The target is an orphan protein from Gammaproteobacteria, possibly a single domain of it, and the binder is a 126-residue nanobody.

Target sequence: MTSNKPQNIATFAALKTSIANGEEASLKELLANLSMQEIEKSYLIDLAKLSNNPSIIKLLEDIPLDK

Starting nanobody sequence: EVQLVESGGGVVQPGGSLRLSCAASGFTLSTNPMYWYRQAAGIERELIASIFLSGLPWYVDSVKGRFTISRDNSENTMYLQMNSLRAEDTGLYYCAKEAAGPSPDYDPRGPNVDVWGQGTLVTVSS

Here is the predicted structure of the unmutated complex.
């Protein structure tokens, strides 16, 4: 599913874990200066919706998309 | 109990079409990201299509333009319309549900599936 290089696989896994555990501070750090493809953003937003965490959903909605 | 039941598989000639169904019970299908996977003999399951909460679809390149994922919320059912079928499309087709919350079977590259269907066999033979 990811379009990222091998080191970005670890970052994507960390994002999924932070979202599942509701770790907002960790999520903010991981998202700093990060952009992603629309499909990746859509997936992460859906994960946050499953966790029912409005603060995290809002953080994810602000992620810039790759050109 | 959460269950997924696939149907619609069969034998079809190359160039033919099939429509697979995935009936969900125990949860509302439209509130979860949902997936289609396929597995050919001797190969690991391959994610081939996704439908997200927004309705946005994703397809692996090998099926893009030929397969269409959709859902019918009134029937709590997801579909995979398969057109222009090829011999390499032969395999068991599974629908799958995204896990809610943390999962011990974590996949760092893709979806974390907690529920699989039993699979429906598609055979494309000349």
């Amino acid at each position: 599913m990811t379009s990222n290089k091998p080191q970005n696989i670890a970052t994507f896994a960390a994002l999924k874990t932070s979202i599942a555990n509701g770790e907002e501070a960790s999520l903010k750090e991981l998202l700093a200066n990060l952009s992603m493809q629309e499909i990746e953003k859509s997936y992460l937003i859906d994960l946050a919706k499953l966790s029912n965490n409005p603060s995290i959903i809002k953080l994810l909605e602000d992620i810039p998309l790759d050109k | 109990e959460v269950q997924l039941v696939e149907s619609g598989g069969g034998v079809v000639q190359p160039g033919g079409s099939l429509r697979l169904s995935c009936a969900a019970s125990g949860f509302t299908l439209s509130t979860n990201p949902m997936y289609w996977y396929r597995q050919a003999a001797g190969i690991e399951r391959e994610l081939i299509a996704s439908i997200f909460l927004s309705g946005l679809p994703w397809y692996v390149d090998s099926v893009k333009g030929r397969f269409t994922i959709s859902r019918d919320n009134s029937e709590n059912t997801m579909y995979l319309q398969m057109n222009s079928l090829r011999a390499e499309d032969t395999g068991l087709y599974y629908c799958a549900k995204e896990a809610a919350g943390p999962s011990p079977d974590y996949d760092p590259r893709g979806p974390n599936v907690d529920v699989w269907g039993q699979g429906t066999l598609v055979t494309v033979s000349s």

The site is mostly helical. One stretch of the target presents Ile9, Phe12, Ala13, Lys16 and Ala20, and another presents Glu38, Ile39, Ser42, Tyr43, Asp46, Leu47, Lys49 and Leu50. Met1 joins them from the N-terminal loop. Numbering is sequential along each chain and follows no antibody scheme.

All structures are computed, and the effect of each mutation is inferred from those predictions rather than measured. Each mutant is compared with the parent sequence, the best design at that point.

## Mutant 1: position 52

The variant with valine in place of Phe52 shows poorer predicted binding. In the parent sequence, this CDR2 phenylalanine lies against the target's Met1, Ile39, Tyr43 and Asp46. With valine the nanobody cannot be placed reliably, perhaps because the short side chain does not reach across that patch. Phe52 stays.

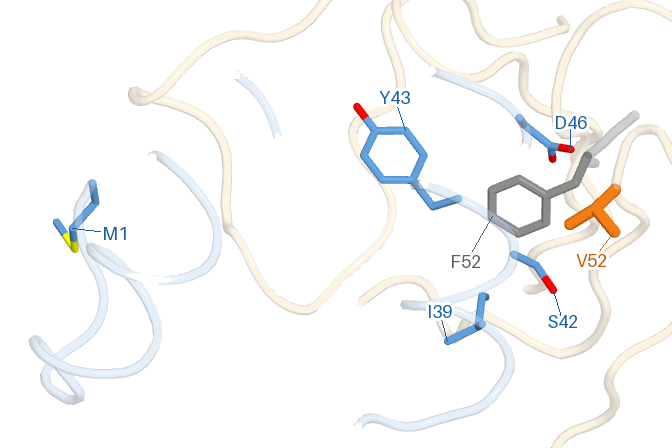
Valine (orange) in place of Phe52 (gray), with target residues Met1, Ile39, Ser42, Tyr43 and Asp46 in blue. Throughout, dashed lines are the polar contacts of just the one model drawn; a bond that most other predictions lack is treated as absent in the text.

## Mutant 2: position 109

Swap in isoleucine in place of Arg109 and the nanobody ends up a stronger predicted binder. Both side chains rest on the target's Ile9 from CDR3. A branched hydrocarbon probably suits that nonpolar partner better than a long, charged arginine does. This mutant becomes the parent sequence.

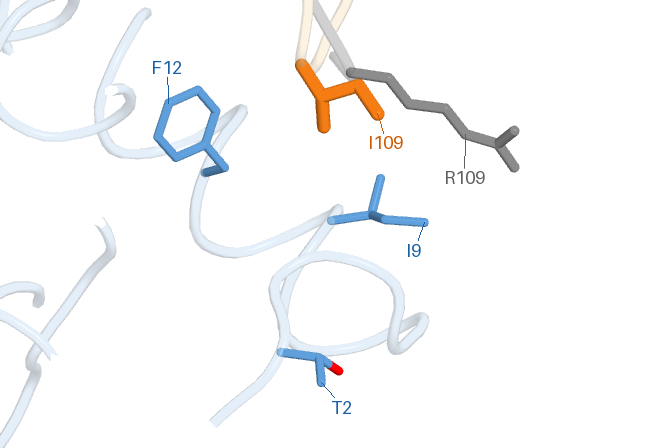
Isoleucine in place of Arg109, with target residues Thr2, Ile9 and Phe12.

## Mutant 3: position 33

With lysine in place of Pro33, affinity is expected to fall sharply. The CDR1 proline sits against the target's Asp46. Lysine could in principle pair with that acid, but no dependable binding arrangement emerges, which suggests that a compact, rigid residue matters more here than complementary charge. Pro33 is kept.

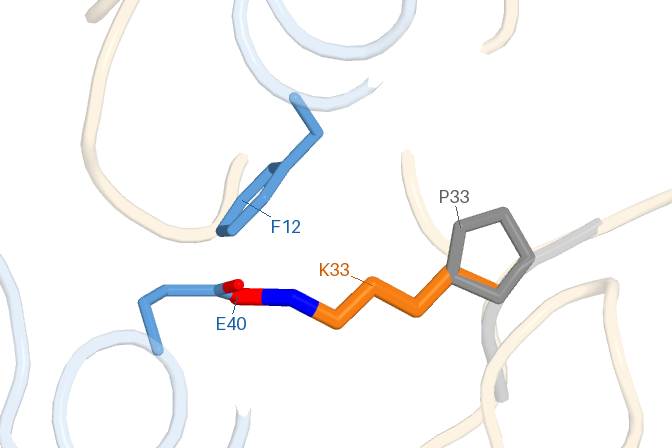
Lysine in place of Pro33, with the parent binder laid onto the new pose and target residues Phe12 and Glu40.

## Mutant 4: position 107

Tyrosine in place of Asp107 — predicted effect: unfavorable for binding. The backbone of this CDR3 aspartate hydrogen-bonds to the target's Lys16. Tyrosine makes no consistent contact with the target and the nanobody shifts, possibly because the bulky ring changes how the loop sits. The mutation is dropped.

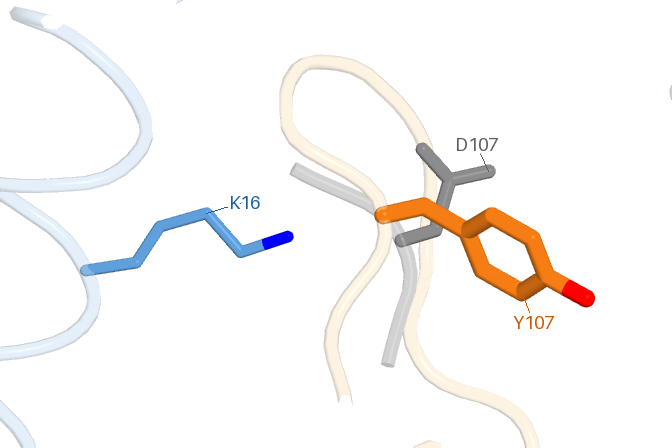
Tyrosine in place of Asp107, with target residue Lys16.

## Mutant 5: position 108

The variant with aspartate in place of Pro108 shows weaker modelled binding. The proline only grazes the target's Phe12, Ala13 and Lys16, whereas aspartate forms a salt bridge and a backbone hydrogen bond with Lys16. However, the binder's Asp107 and Asn112 lose their hydrogen bonds to that same lysine, so the new pairing appears to cost more than it brings. Pro108 remains.

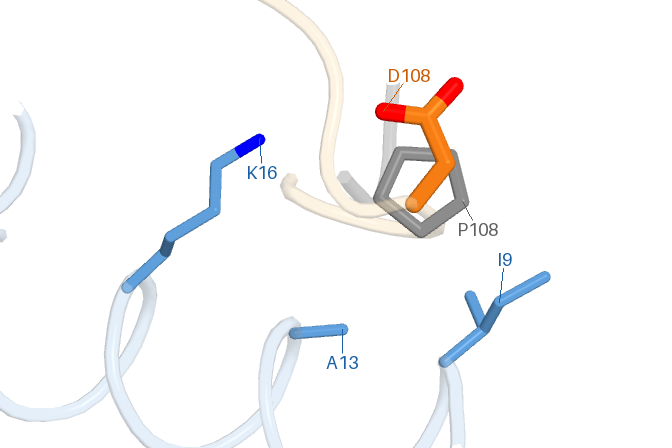
Aspartate in place of Pro108, with target residues Ile9, Ala13 and Lys16.

## Mutant 6: position 56

Put tryptophan in place of Leu56 and the nanobody ends up a weaker binder in the prediction. This CDR2 leucine leans on the target's Glu38, while tryptophan lies against Ile39 and Ser42 instead. The large ring may crowd a patch already served by the binder's Phe52 and Trp58. The parent sequence is unchanged.

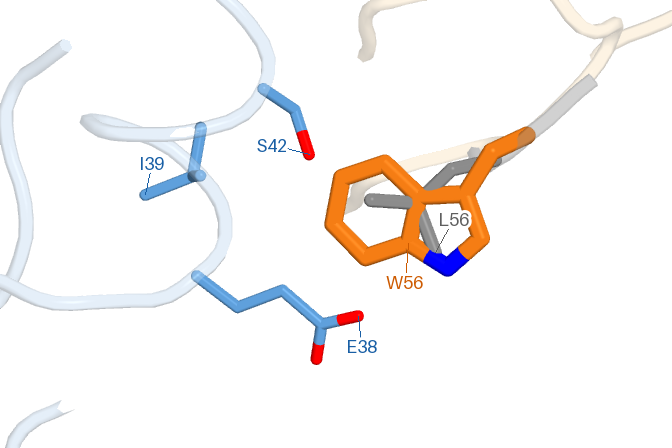
Tryptophan in place of Leu56, with target residues Glu38, Ile39 and Ser42.

## Mutant 7: position 52

With leucine in place of Phe52, affinity is predicted to rise greatly. Leucine meets the same target residues as phenylalanine does in the current parent sequence, Ile39, Ser42 and Tyr43, and the binder's Pro33 loses its contact with the target's Asp46. These contacts do not explain the gain. Leucine may fit the helix surface more comfortably than a flat ring while keeping the reach that valine lacks. Leu52 is carried forward with Ile109.

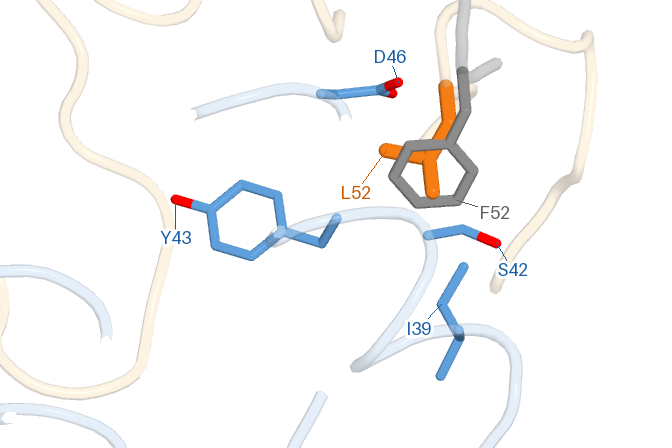
Leucine in place of Phe52, with target residues Ile39, Ser42, Tyr43 and Asp46.

## Mutant 8: position 52

The variant with valine in place of Leu52 shows much poorer computed binding. Leucine covers the target's Ile39, Ser42 and Tyr43, but valine again leaves the docking uncertain. Hydrophobicity alone seems insufficient, since valine is a carbon shorter and branches closer to the backbone. Leu52 stays.

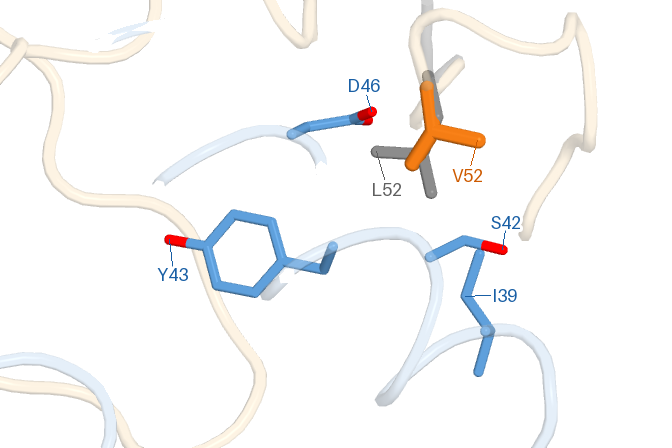
Valine in place of Leu52, with target residues Ile39, Ser42, Tyr43 and Asp46.

## Mutant 9: position 57

Threonine in place of Pro57 — predicted effect: favorable for binding. Either residue only brushes the target's Ile39, so direct contact offers no explanation. Elsewhere, the binder's Pro33 regains its contact with the target's Asp46. Removing proline's backbone constraint may let CDR2 and its neighbors settle better. Thr57 joins the parent sequence.

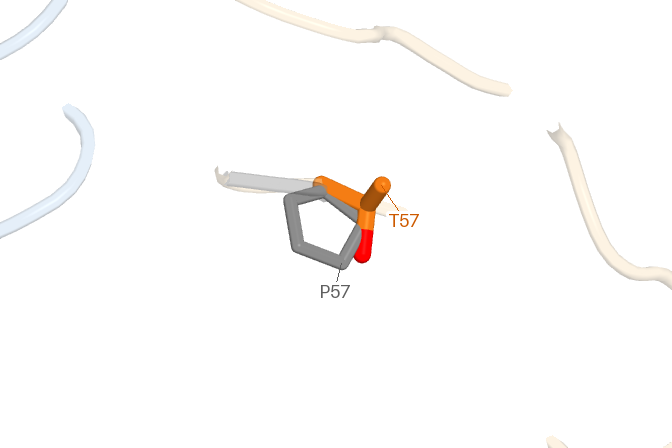
Threonine in place of Pro57, with no target residue close enough to be drawn.

## Mutant 10: position 108

Swap in alanine in place of Pro108 and the nanobody ends up a weaker predicted binder. In the current parent sequence, the proline rests on the target's Ile9 and shares a backbone-to-backbone hydrogen bond with Ala13. Alanine only skims this helix, and the binder's Trp58 no longer packs against the target's Met1. The proline ring probably supplies both contact surface and loop shape, and it is retained.

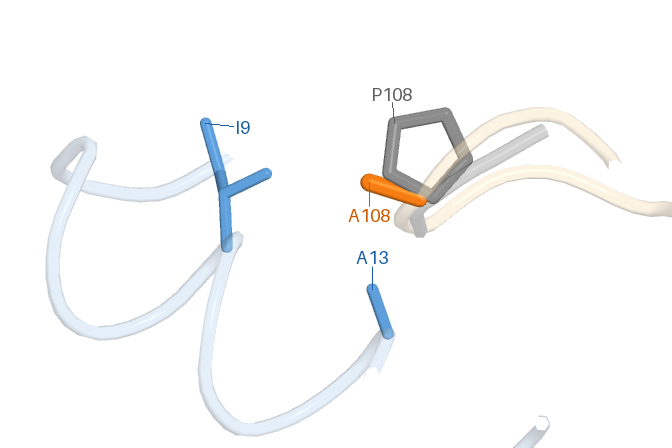
Alanine in place of Pro108, with target residues Ile9 and Ala13.

## Mutant 11: position 53

With tyrosine in place of Leu53, affinity is expected to drop steeply. This CDR2 leucine lies against the target's Asp46 and Lys49, and its backbone hydrogen-bonds to Asp46. Tyrosine keeps the hydrogen bond and the Lys49 contact but loses the packing against Asp46. Its rigid ring may be unable to nestle as closely against the helix. Leu53 is kept.

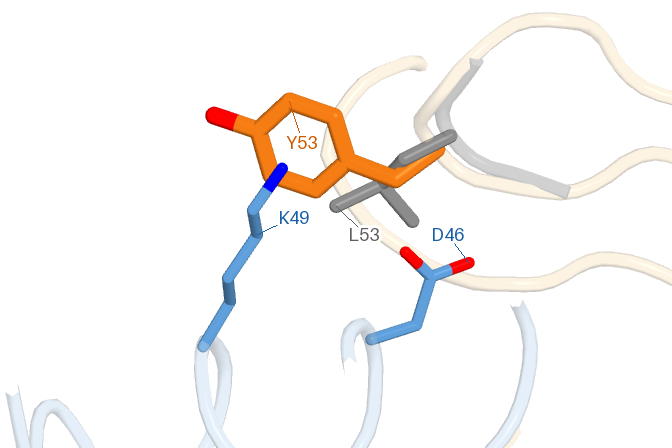
Tyrosine in place of Leu53, with target residues Asp46 and Lys49.

## Mutant 12: position 110

Phenylalanine in place of Gly110 — predicted effect: strongly unfavorable for binding. The glycine backbone hydrogen-bonds to the target's Lys16, whereas the mutant has no trustworthy placement on the target. CDR3 may lack room for a large side chain here, or need backbone angles that glycine adopts most easily. The mutation is set aside.

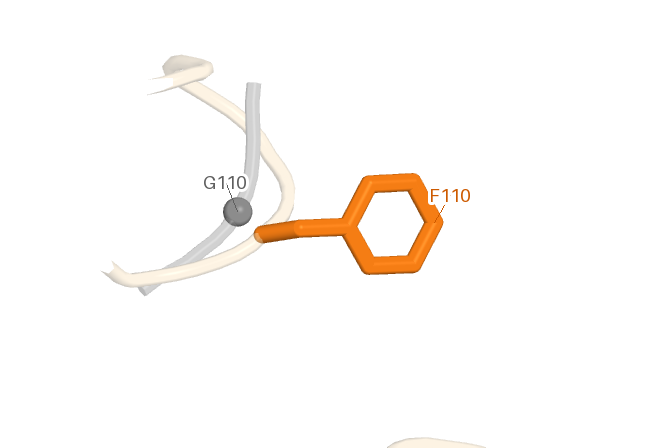
Phenylalanine in place of Gly110, with the parent binder laid onto the new pose and no target residue near enough to draw.

## Mutant 13: position 52

The variant with lysine in place of Leu52 shows far poorer predicted binding. Leucine's fit against the target's Ile39, Ser42 and Tyr43 gives way to a poorly defined complex. Lysine has enough length, but its charge is probably costly to bury on this largely nonpolar patch. The parent sequence keeps Leu52.

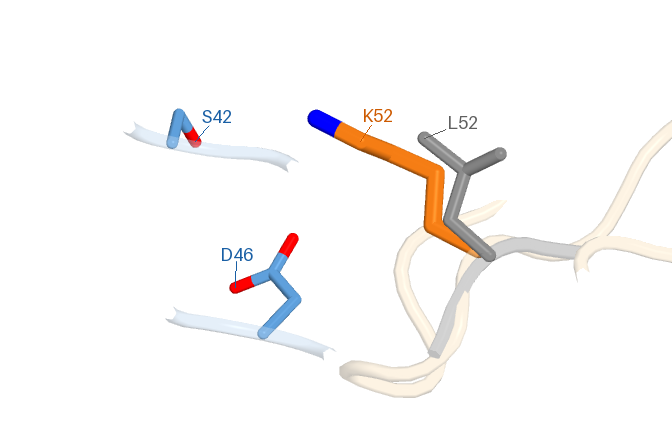
Lysine in place of Leu52, with the parent binder laid onto the new pose and target residues Ser42 and Asp46.

## Mutant 14: position 110

Put lysine in place of Gly110 and the nanobody ends up a much weaker binder in the prediction. Where glycine offers its backbone to the target's Lys16, lysine yields no reliable complex. Charge repulsion could contribute, but the similar result with uncharged phenylalanine points toward space or backbone geometry. Gly110 stays.

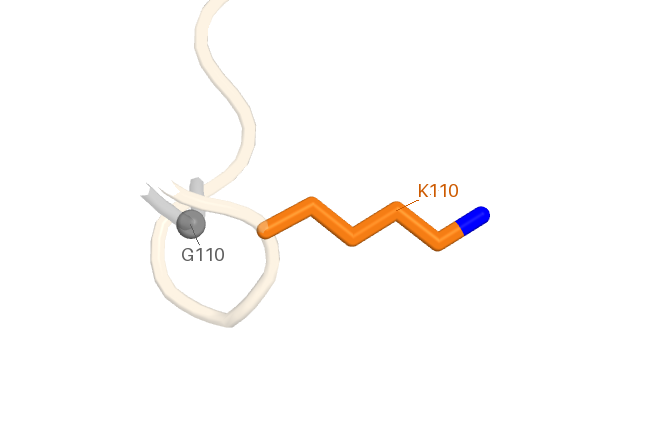
Lysine in place of Gly110, with the parent binder laid onto the new pose and no target residue within drawing range.

## Mutant 15: position 33

With arginine in place of Pro33, affinity is predicted to decrease greatly. Proline contacts the target's Asp46, while the arginine mutant cannot be docked with any certainty. As with lysine, a long, positive side chain seems a poor substitute for the small ring, despite the nearby acid. Pro33 remains.

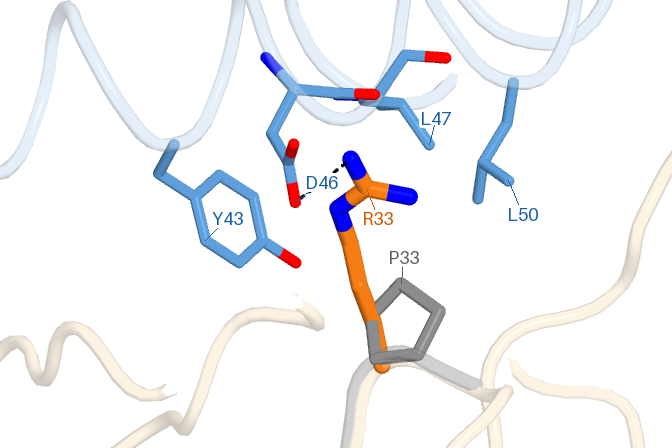
Arginine in place of Pro33, with the parent binder laid onto the new pose and target residues Tyr43, Asp46, Leu47 and Leu50.

## Mutant 16: position 108

Glycine in place of Pro108 — predicted effect: strongly unfavorable for binding. Proline's contact with the target's Ile9 and its hydrogen bond with Ala13 disappear, leaving only glancing contact with Ala13 and Lys16. The binder's Trp58 also loses its packing against Met1, and Asp107 its hydrogen bond to Lys16. New contacts from the binder's Tyr106 to Lys16 and from Pro33 to the target's Tyr43 do not compensate. Glycine probably loosens the loop more than alanine does, and the mutation is dropped.

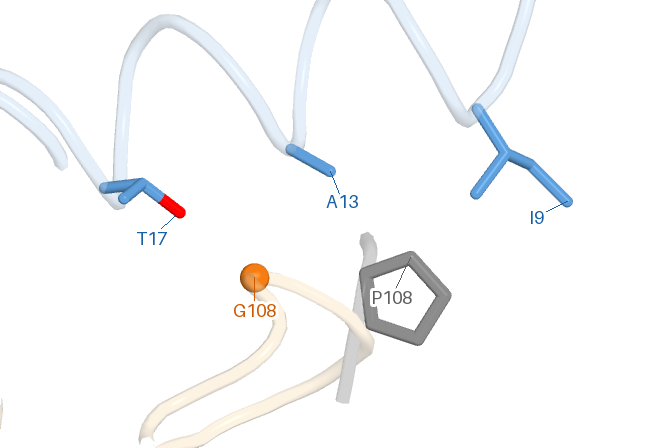
Glycine in place of Pro108, with target residues Ile9, Ala13 and Thr17.

## Final design

The best design is mutant 9, with leucine in place of Phe52, threonine in place of Pro57 and isoleucine in place of Arg109. Its interface is modelled with confidence, and it is predicted to bind far better than the starting nanobody.

Final sequence: EVQLVESGGGVVQPGGSLRLSCAASGFTLSTNPMYWYRQAAGIERELIASILLSGLTWYVDSVKGRFTISRDNSENTMYLQMNSLRAEDTGLYYCAKEAAGPSPDYDPIGPNVDVWGQGTLVTVSS

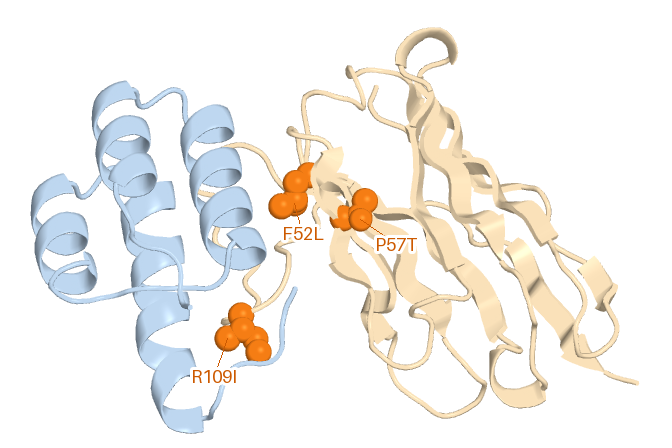
The whole final complex, with the target in pale blue, the binder in pale orange and the side chains that differ from the start as orange spheres.

## What the target wants

Along the target's helical face from Glu38 to Leu50, the predictions favor leucines at binder positions 52, 53 and 56, with a compact proline at 33. Threonine is preferred to proline at 57, probably for indirect reasons. The binder's Trp58 contacts the target's Met1 and Ile39, and Glu98 hydrogen-bonds to the target's Tyr43, though no mutant tests either.

Along the target's Ile9 to Lys16, the predictions favor a nonpolar isoleucine at binder position 109, against Ile9 and Phe12. Around it they favor a CDR3 that keeps Pro108 and offers the backbones of Asp107 and Gly110 to the target's Lys16.

They disfavor aromatic replacements for the CDR2 leucines, a short or positive side chain at 52, long basic residues at 33, tyrosine at 107 and large side chains at 110. Adding a charge to pair with the target's Asp46 or Lys16 lowers predicted binding in each case tried, so side-chain fit and loop shape appear to be the better guides at this site.